A nanobody against the Fe-S cluster assembly protein HesB

One phenylalanine on a strand of HesB, an Fe-S cluster assembly protein from Actinomycetota, offers a binder both a nonpolar ring to lean on and a backbone open to hydrogen bonding. Our nanobody sits over this residue.

The target sequence: MLTLTDTAADIVKQIADQVPDADASGLRISTTEQGAETGLTLTAAAVPEPGDQVLDEHGARVFLDETAAAILDDKVLDAQVQPDGAVAFDVAQQS

The starting nanobody: QVQLVETGGGLVQPGGSLRLSCTASGFDFDLFYMNWVRQAPGKGLEWLSGIGQFGGTTSYADSVKGRFTISRDNAKNTLYLQMNSLQPDDTAVYFCARNNLFAGYPGLEAIAYWGQGTQVTVSS

All structures here, and all verdicts on binding, are computed rather than measured. Residues are numbered sequentially along each chain, with no antibody scheme.

That phenylalanine is target Phe89, and the binder's CDR3 loop meets it through Arg98, Asn100, Leu101 and Phe102. CDR1 lies against target Ile71, Lys75 and Val91, while CDR2 approaches target Glu37. Each variant is built on, and compared with, the best design so far, which we call the reference.

1. What happens with Arg98→Met and Leu101→Thr? Binder Arg98 forms a salt bridge with target Asp90 and a hydrogen bond to the Phe89 backbone, while binder Leu101 rests against target Phe89 and Val91. Computed binding goes down, and the variant has no reliable placement on the target. Methionine lacks arginine's charge and threonine offers less nonpolar surface than leucine, so either could be responsible.

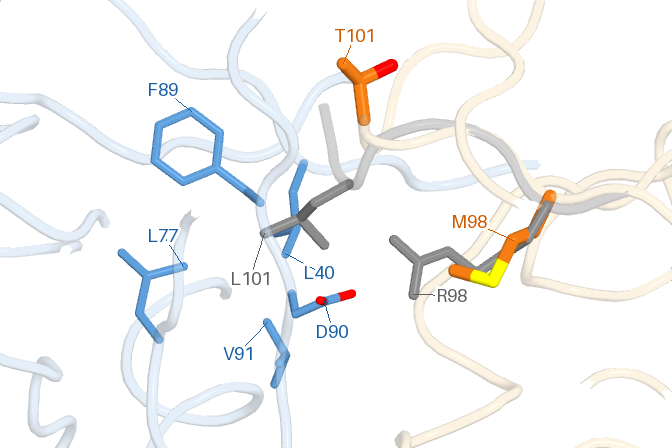
Arg98→Met and Leu101→Thr are overlaid on the reference pose, with old side chains gray, new ones orange, and target residues, including Phe89, Asp90 and Val91, blue. These views use one predicted model apiece and draw its polar contacts as dashes; a bond that most other predictions lack is treated as absent in the text.

2. How about Gly56→Asp with Phe102→Thr? Binder Gly56 only grazes target Ala36, whereas the ring at 102 lies against target Ile29, Leu40, Thr41, Leu42 and Phe89. Predicted binding is weaker. No trustworthy pose emerges to explain why. An aspartate might be repelled by nearby target Glu37, but its effect cannot be separated from the threonine's.

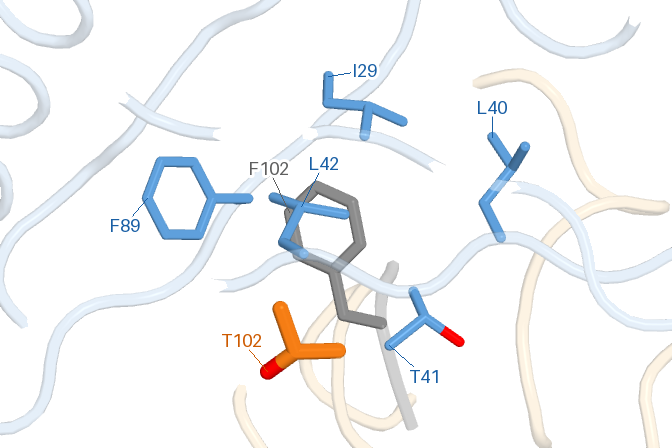
Phe102→Thr is shown beside target Ile29, Leu40, Leu42 and Phe89.

3. What do Gly56→Met and Asn100→Met do? The glycine sits beside target Ala36, and the asparagine hydrogen-bonds to the target backbone at Val87 and Phe89 while touching Ala88. The pair comes out behind in the prediction, with its pose uncertain. A methionine side chain cannot reproduce an amide's hydrogen bonds, which is one plausible cost.

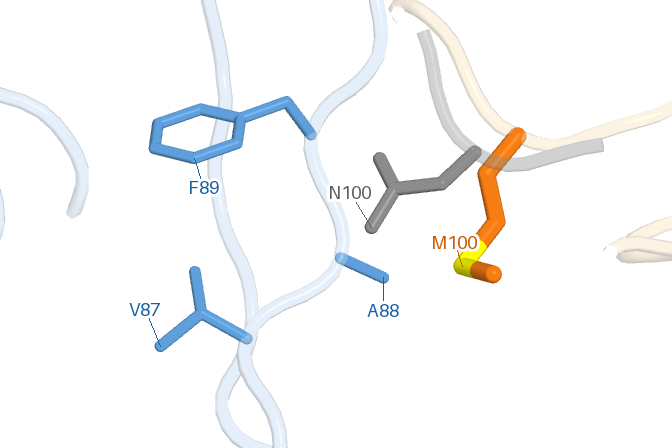
Asn100→Met appears with target Val87, Ala88 and Phe89.

4. What would you expect from Leu101→Trp alone, where the leucine contacts target Phe89 and Val91? The replacement is expected to hurt. The complex cannot be modelled with confidence, but since both side chains are hydrophobic, shape is the likely issue: a rigid indole may not fit where leucine does.

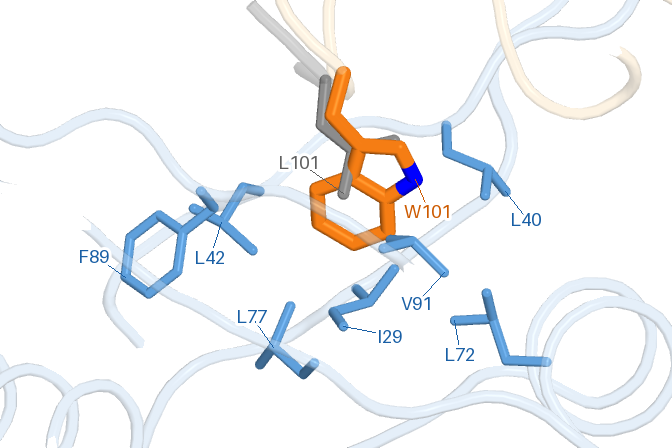
Leu101→Trp is drawn among target Leu40, Leu42, Phe89 and Val91.

5. Where do Gly52→His and Phe102→Met lead? Binder Gly52 just brushes target Glu37, and binder Phe102 covers the target patch around Leu40 and Leu42. Computed binding drops, and there is no dependable pose to inspect. Histidine may crowd CDR2, though the methionine could equally be at fault.

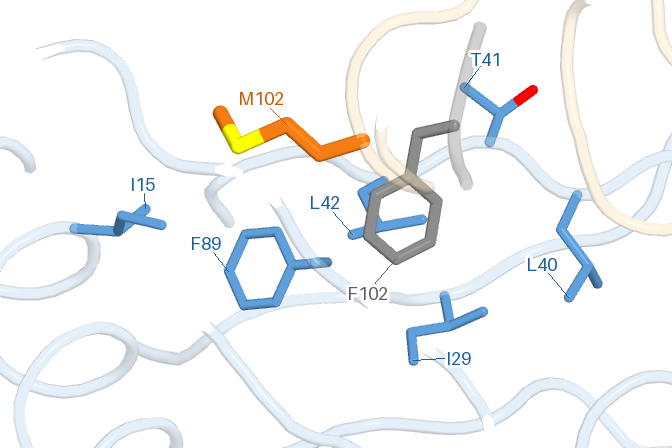
Phe102→Met is shown with target Ile29, Leu40, Leu42 and Phe89.

6. And if we make Thr57→Tyr and Gly104→Lys? Both binder residues lie at target Glu37, the threonine pressed against it and the glycine hardly in contact. The variant falls behind in the prediction, so the starting design is still the reference. With the pose unresolved, contacts give no explanation; adding a positive charge near the glutamate is evidently no guarantee.

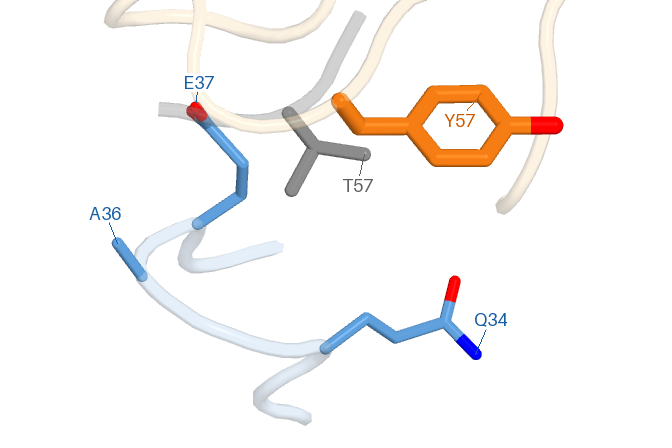
Thr57→Tyr appears near target Gln34, Ala36 and Glu37.

7. What follows from Asp28→Glu and Gln53→Asn, which lengthen one side chain and shorten another? Binder Asp28 makes a salt bridge with target Lys75, touches Val91 and pairs with it backbone to backbone. Binder Gln53 has a backbone hydrogen bond to target Glu37. Predicted binding is much stronger, and this becomes the reference. Glu28 keeps the backbone pairing, lies along target Lys75, Val91 and Ala92 without the salt bridge, and hydrogen-bonds to the Gln93 backbone. Binder Asn53 adds a bond to the backbone of target Thr38. Either new hydrogen bond could contribute.

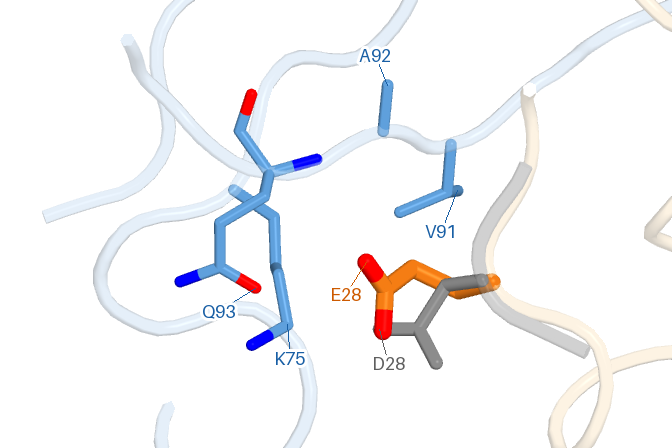
Asp28→Glu is shown with target Lys75, Val91, Ala92 and Gln93.

8. How do Leu31→Trp and Gly56→Ile fare? Binder Leu31 nestles against target Ile71 and Val91, and binder Gly56 now has a backbone hydrogen bond to target Glu37. Computed binding goes down sharply, leaving no credible pose. Tryptophan may be too large between the target's helix and strand, or the branched isoleucine may distort CDR2.

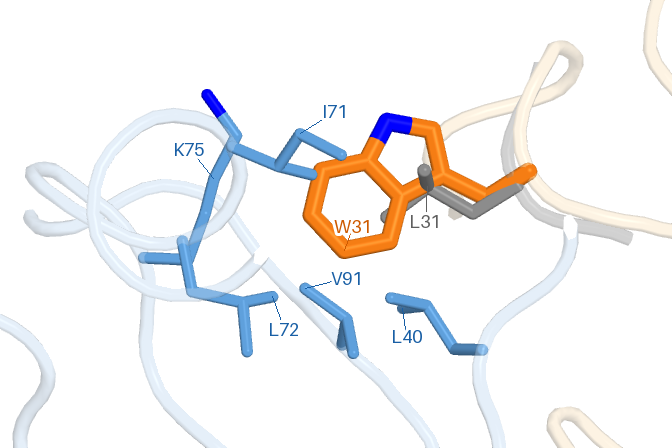
Leu31→Trp is drawn beside target Ile71, Leu72, Lys75 and Val91.

9. What about Phe27→Tyr with Asn100→Phe? Binder Phe27 scarcely reaches target Val91, while the asparagine bonds to the target backbone at Val87 and Phe89. Predicted binding is far weaker. Tyr27 makes no lasting contact, and Phe100 rests on target Gln82 and Ala88 without those bonds. Binder Leu101 and Tyr113 also lose packing against target Leu40 and Asp90, respectively. The missing amide is the likeliest cause, although it is not isolated here.

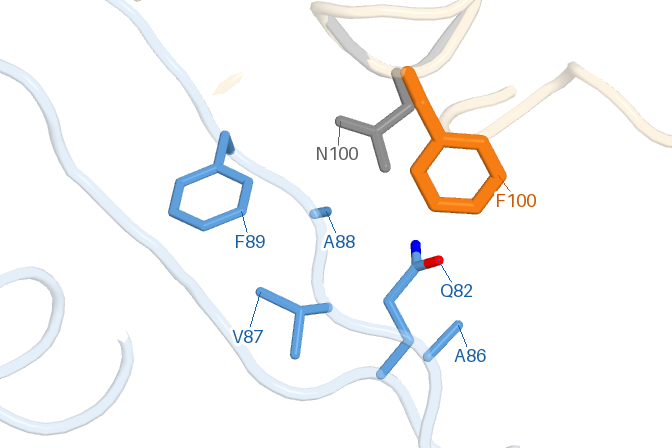
Asn100→Phe appears with target Gln82, Val87, Ala88 and Phe89.

10. What does Glu28→Asp do on its own, given that the glutamate stretches from target Lys75 to Ala92 and Gln93? It comes out behind in the prediction. Aspartate restores the salt bridge to Lys75 but loses Ala92 and Gln93, suggesting that reach is worth more here than that ion pair. Because binder Asn53 is unchanged, the comparison shows that Glu28 itself contributes.

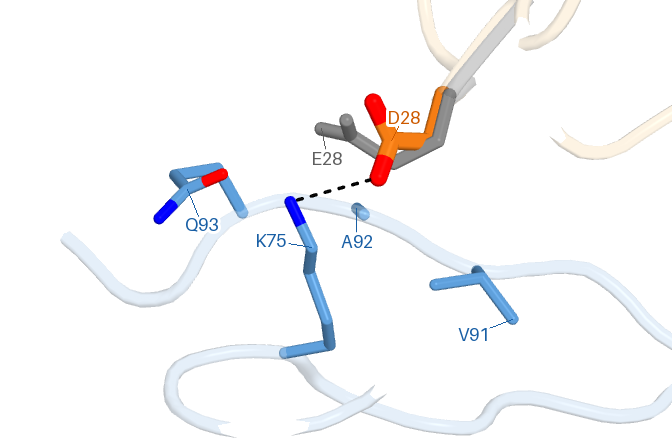
Glu28→Asp is shown against target Lys75, Val91, Ala92 and Gln93.

11. How does Glu28→Phe compare, replacing a residue that hydrogen-bonds to the target backbone at Val91 and Gln93? Computed binding goes down, and Glu28 stays. The ring touches target Lys75, Val91, Ala92 and Gln93, but those bonds disappear, as do the hydrogen bonds from binder Arg98 to target Phe89 and binder Tyr113 to target Asp90. Packing apparently cannot make up for polar contacts along this strand.

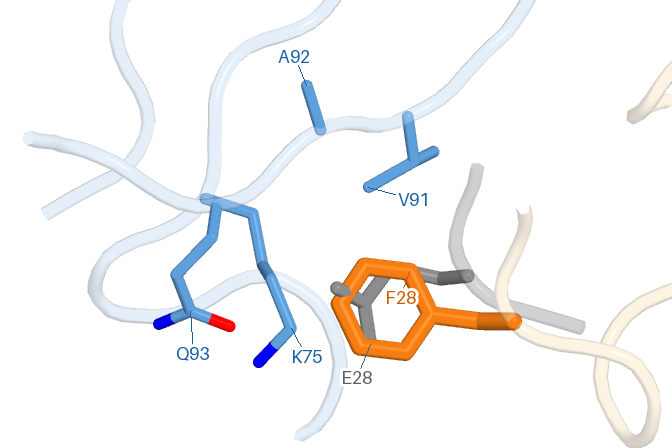
Glu28→Phe is drawn with target Lys75, Val91, Ala92 and Gln93.

12. What is the effect of Phe102→Gly, where the ring contacts target Ile29, Leu40, Thr41, Leu42 and Phe89? Computed binding goes up greatly, giving a new reference. Glycine only skims the target, but binder Leu101 shifts its contact from target Leu40 to Leu42. Binder Asn100 regains contact with target Ala88, and binder Glu28 gains a salt bridge with target Lys75. Perhaps glycine's small size or backbone freedom lets CDR3 settle better. The threonine and methionine tried earlier, each with a second replacement, would not offer the same freedom.

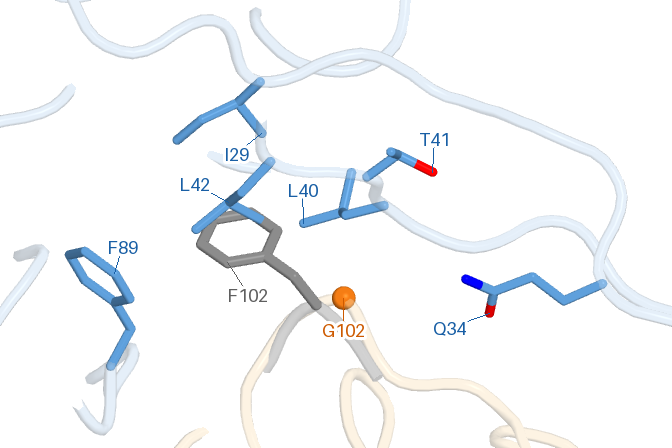
Phe102→Gly appears beside target Leu40, Thr41, Leu42 and Phe89.

13. Which way does Asn100→Arg go? The asparagine sits against target Ala88 and bonds to the backbone on either side. Predicted binding is weaker. Arginine makes only glancing contact with target Val87 and Ala88, though binder Tyr113 picks up a hydrogen bond to target Gln80. As a lone replacement, this is more direct evidence that a short amide suits the strand.

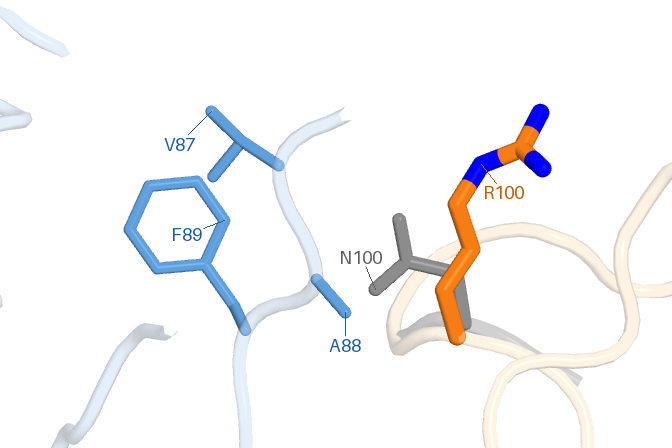
Asn100→Arg is shown with target Val87, Ala88 and Phe89.

14. What of Gly102→Leu, where the glycine lightly brushes target Leu40, Thr41 and Leu42? It is expected to hurt badly, and no convincing pose is found. Leucine matches the nonpolar neighbors chemically, yet like phenylalanine it ranks far below glycine. That supports the idea that the loop needs room or flexibility here.

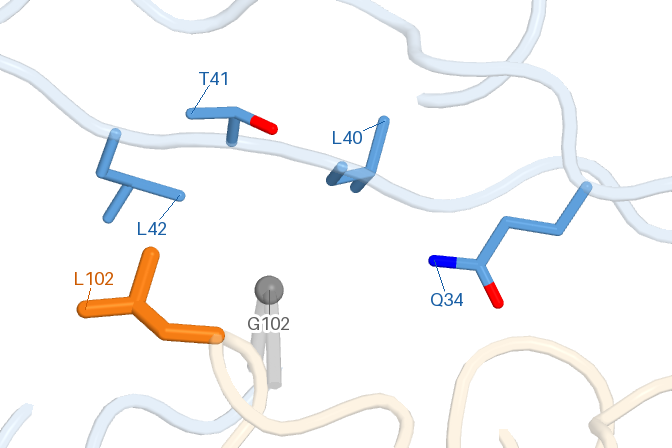
Gly102→Leu is drawn near target Gln34, Leu40, Thr41 and Leu42.

15. How does the interface take Leu31→Tyr, at the leucine that touches target Ile71 and Val91? The variant comes out behind in the prediction. Tyrosine keeps those partners, adds target Leu72 and Lys75, and hydrogen-bonds to the Ile71 backbone, so the contacts do not explain the result. Accommodating a larger ring may carry a cost, as it may for tryptophan.

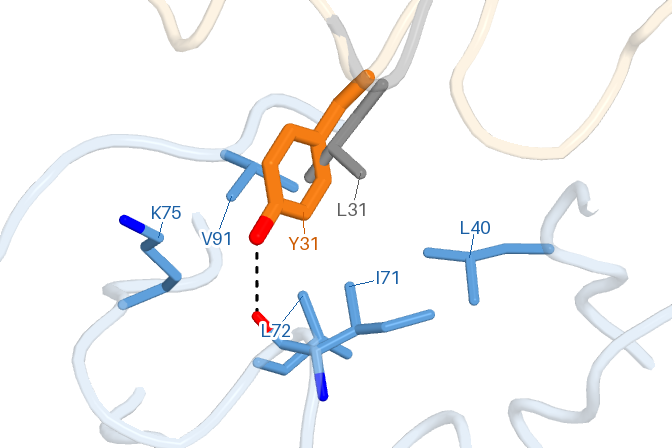
Leu31→Tyr appears among target Ile71, Leu72, Lys75 and Val91.

16. What comes of Asn53→Gln and Gly56→Lys, when both binder residues have backbone hydrogen bonds to target Glu37? Predicted binding is stronger, and both replacements pass into the reference. Gln53 trades its bond for one to target Gln34. Lys56 keeps the backbone bond and lies against Glu37, as binder Thr57 now does too. A positive charge may suit this acidic spot better than the earlier aspartate, methionine or isoleucine, but no salt bridge appears, and neither replacement can take sole credit.

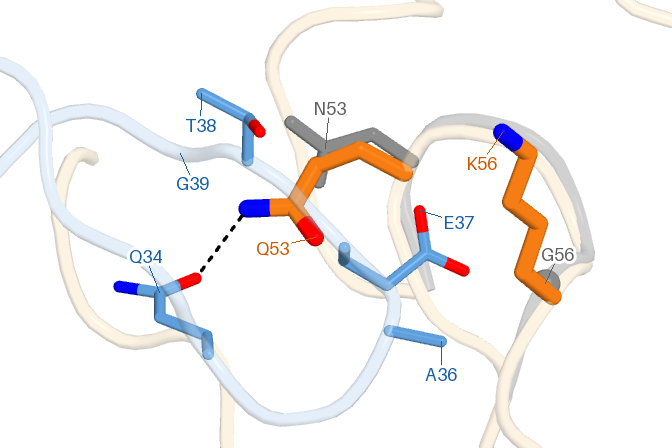
Asn53→Gln and Gly56→Lys are shown with target Gln34, Ala36, Glu37 and Thr38.

17. What would you predict for Phe54→Leu with Asn100→Leu? Binder Phe54 bonds through its backbone to target Glu37, and the asparagine still holds the target backbone at Val87 and Phe89. Computed binding goes down, so neither is kept. Leu54 preserves its bond, whereas Leu100 merely touches target Ala88. Leucine is close to asparagine in size, which points again to the lost hydrogen bonds as the probable cost.

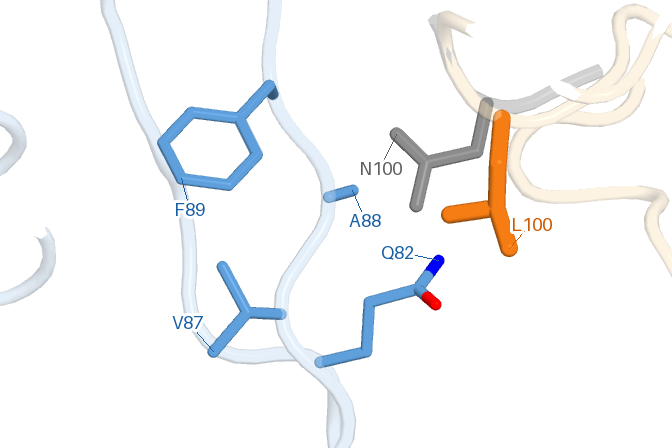
Asn100→Leu is drawn beside target Gln82, Val87, Ala88 and Phe89.

The best design overall is variant 16, with a confidently modelled interface and predicted binding far stronger than at the start. It carries Asp28→Glu, Gly56→Lys and Phe102→Gly, with position 53 back at its original glutamine.

Its sequence: QVQLVETGGGLVQPGGSLRLSCTASGFEFDLFYMNWVRQAPGKGLEWLSGIGQFGKTTSYADSVKGRFTISRDNAKNTLYLQMNSLQPDDTAVYFCARNNLGAGYPGLEAIAYWGQGTQVTVSS

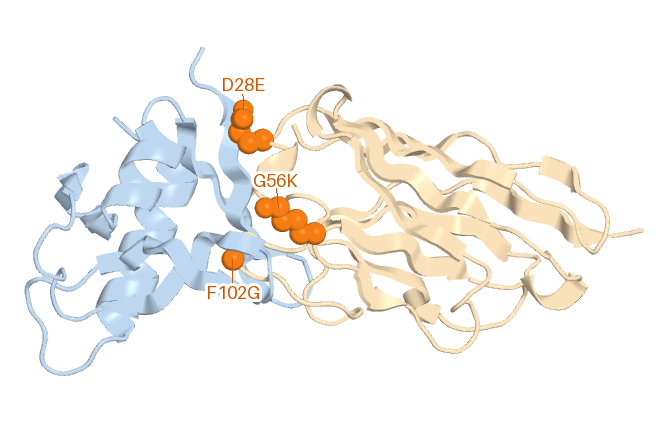
The whole final complex shows the target in pale blue, the binder in pale orange, and side chains that differ from the start as orange spheres.

So what does HesB want from a binder? The predictions favor polar side chains that reach the backbone of its strand from Val87 to Gln93. Binder Asn100 bonds to target Val87 and Phe89, and binder Arg98 engages that backbone while sharing target Asp90 with binder Tyr113. At binder position 28, which pairs with target Val91, glutamate is preferred to aspartate or phenylalanine.

For the nonpolar surface around target Ile71, Phe89 and Val91, the predictions favor leucines at binder positions 31 and 101, with glycine at 102. In CDR2 they favor a backbone that cradles target Glu37, with binder Gln53 and Lys56 supported as a pair. They argue against large rings at 31 or 101, bulk at 102 and loss of the amide at 100, and against assuming that a side chain is better simply because it touches more of the target.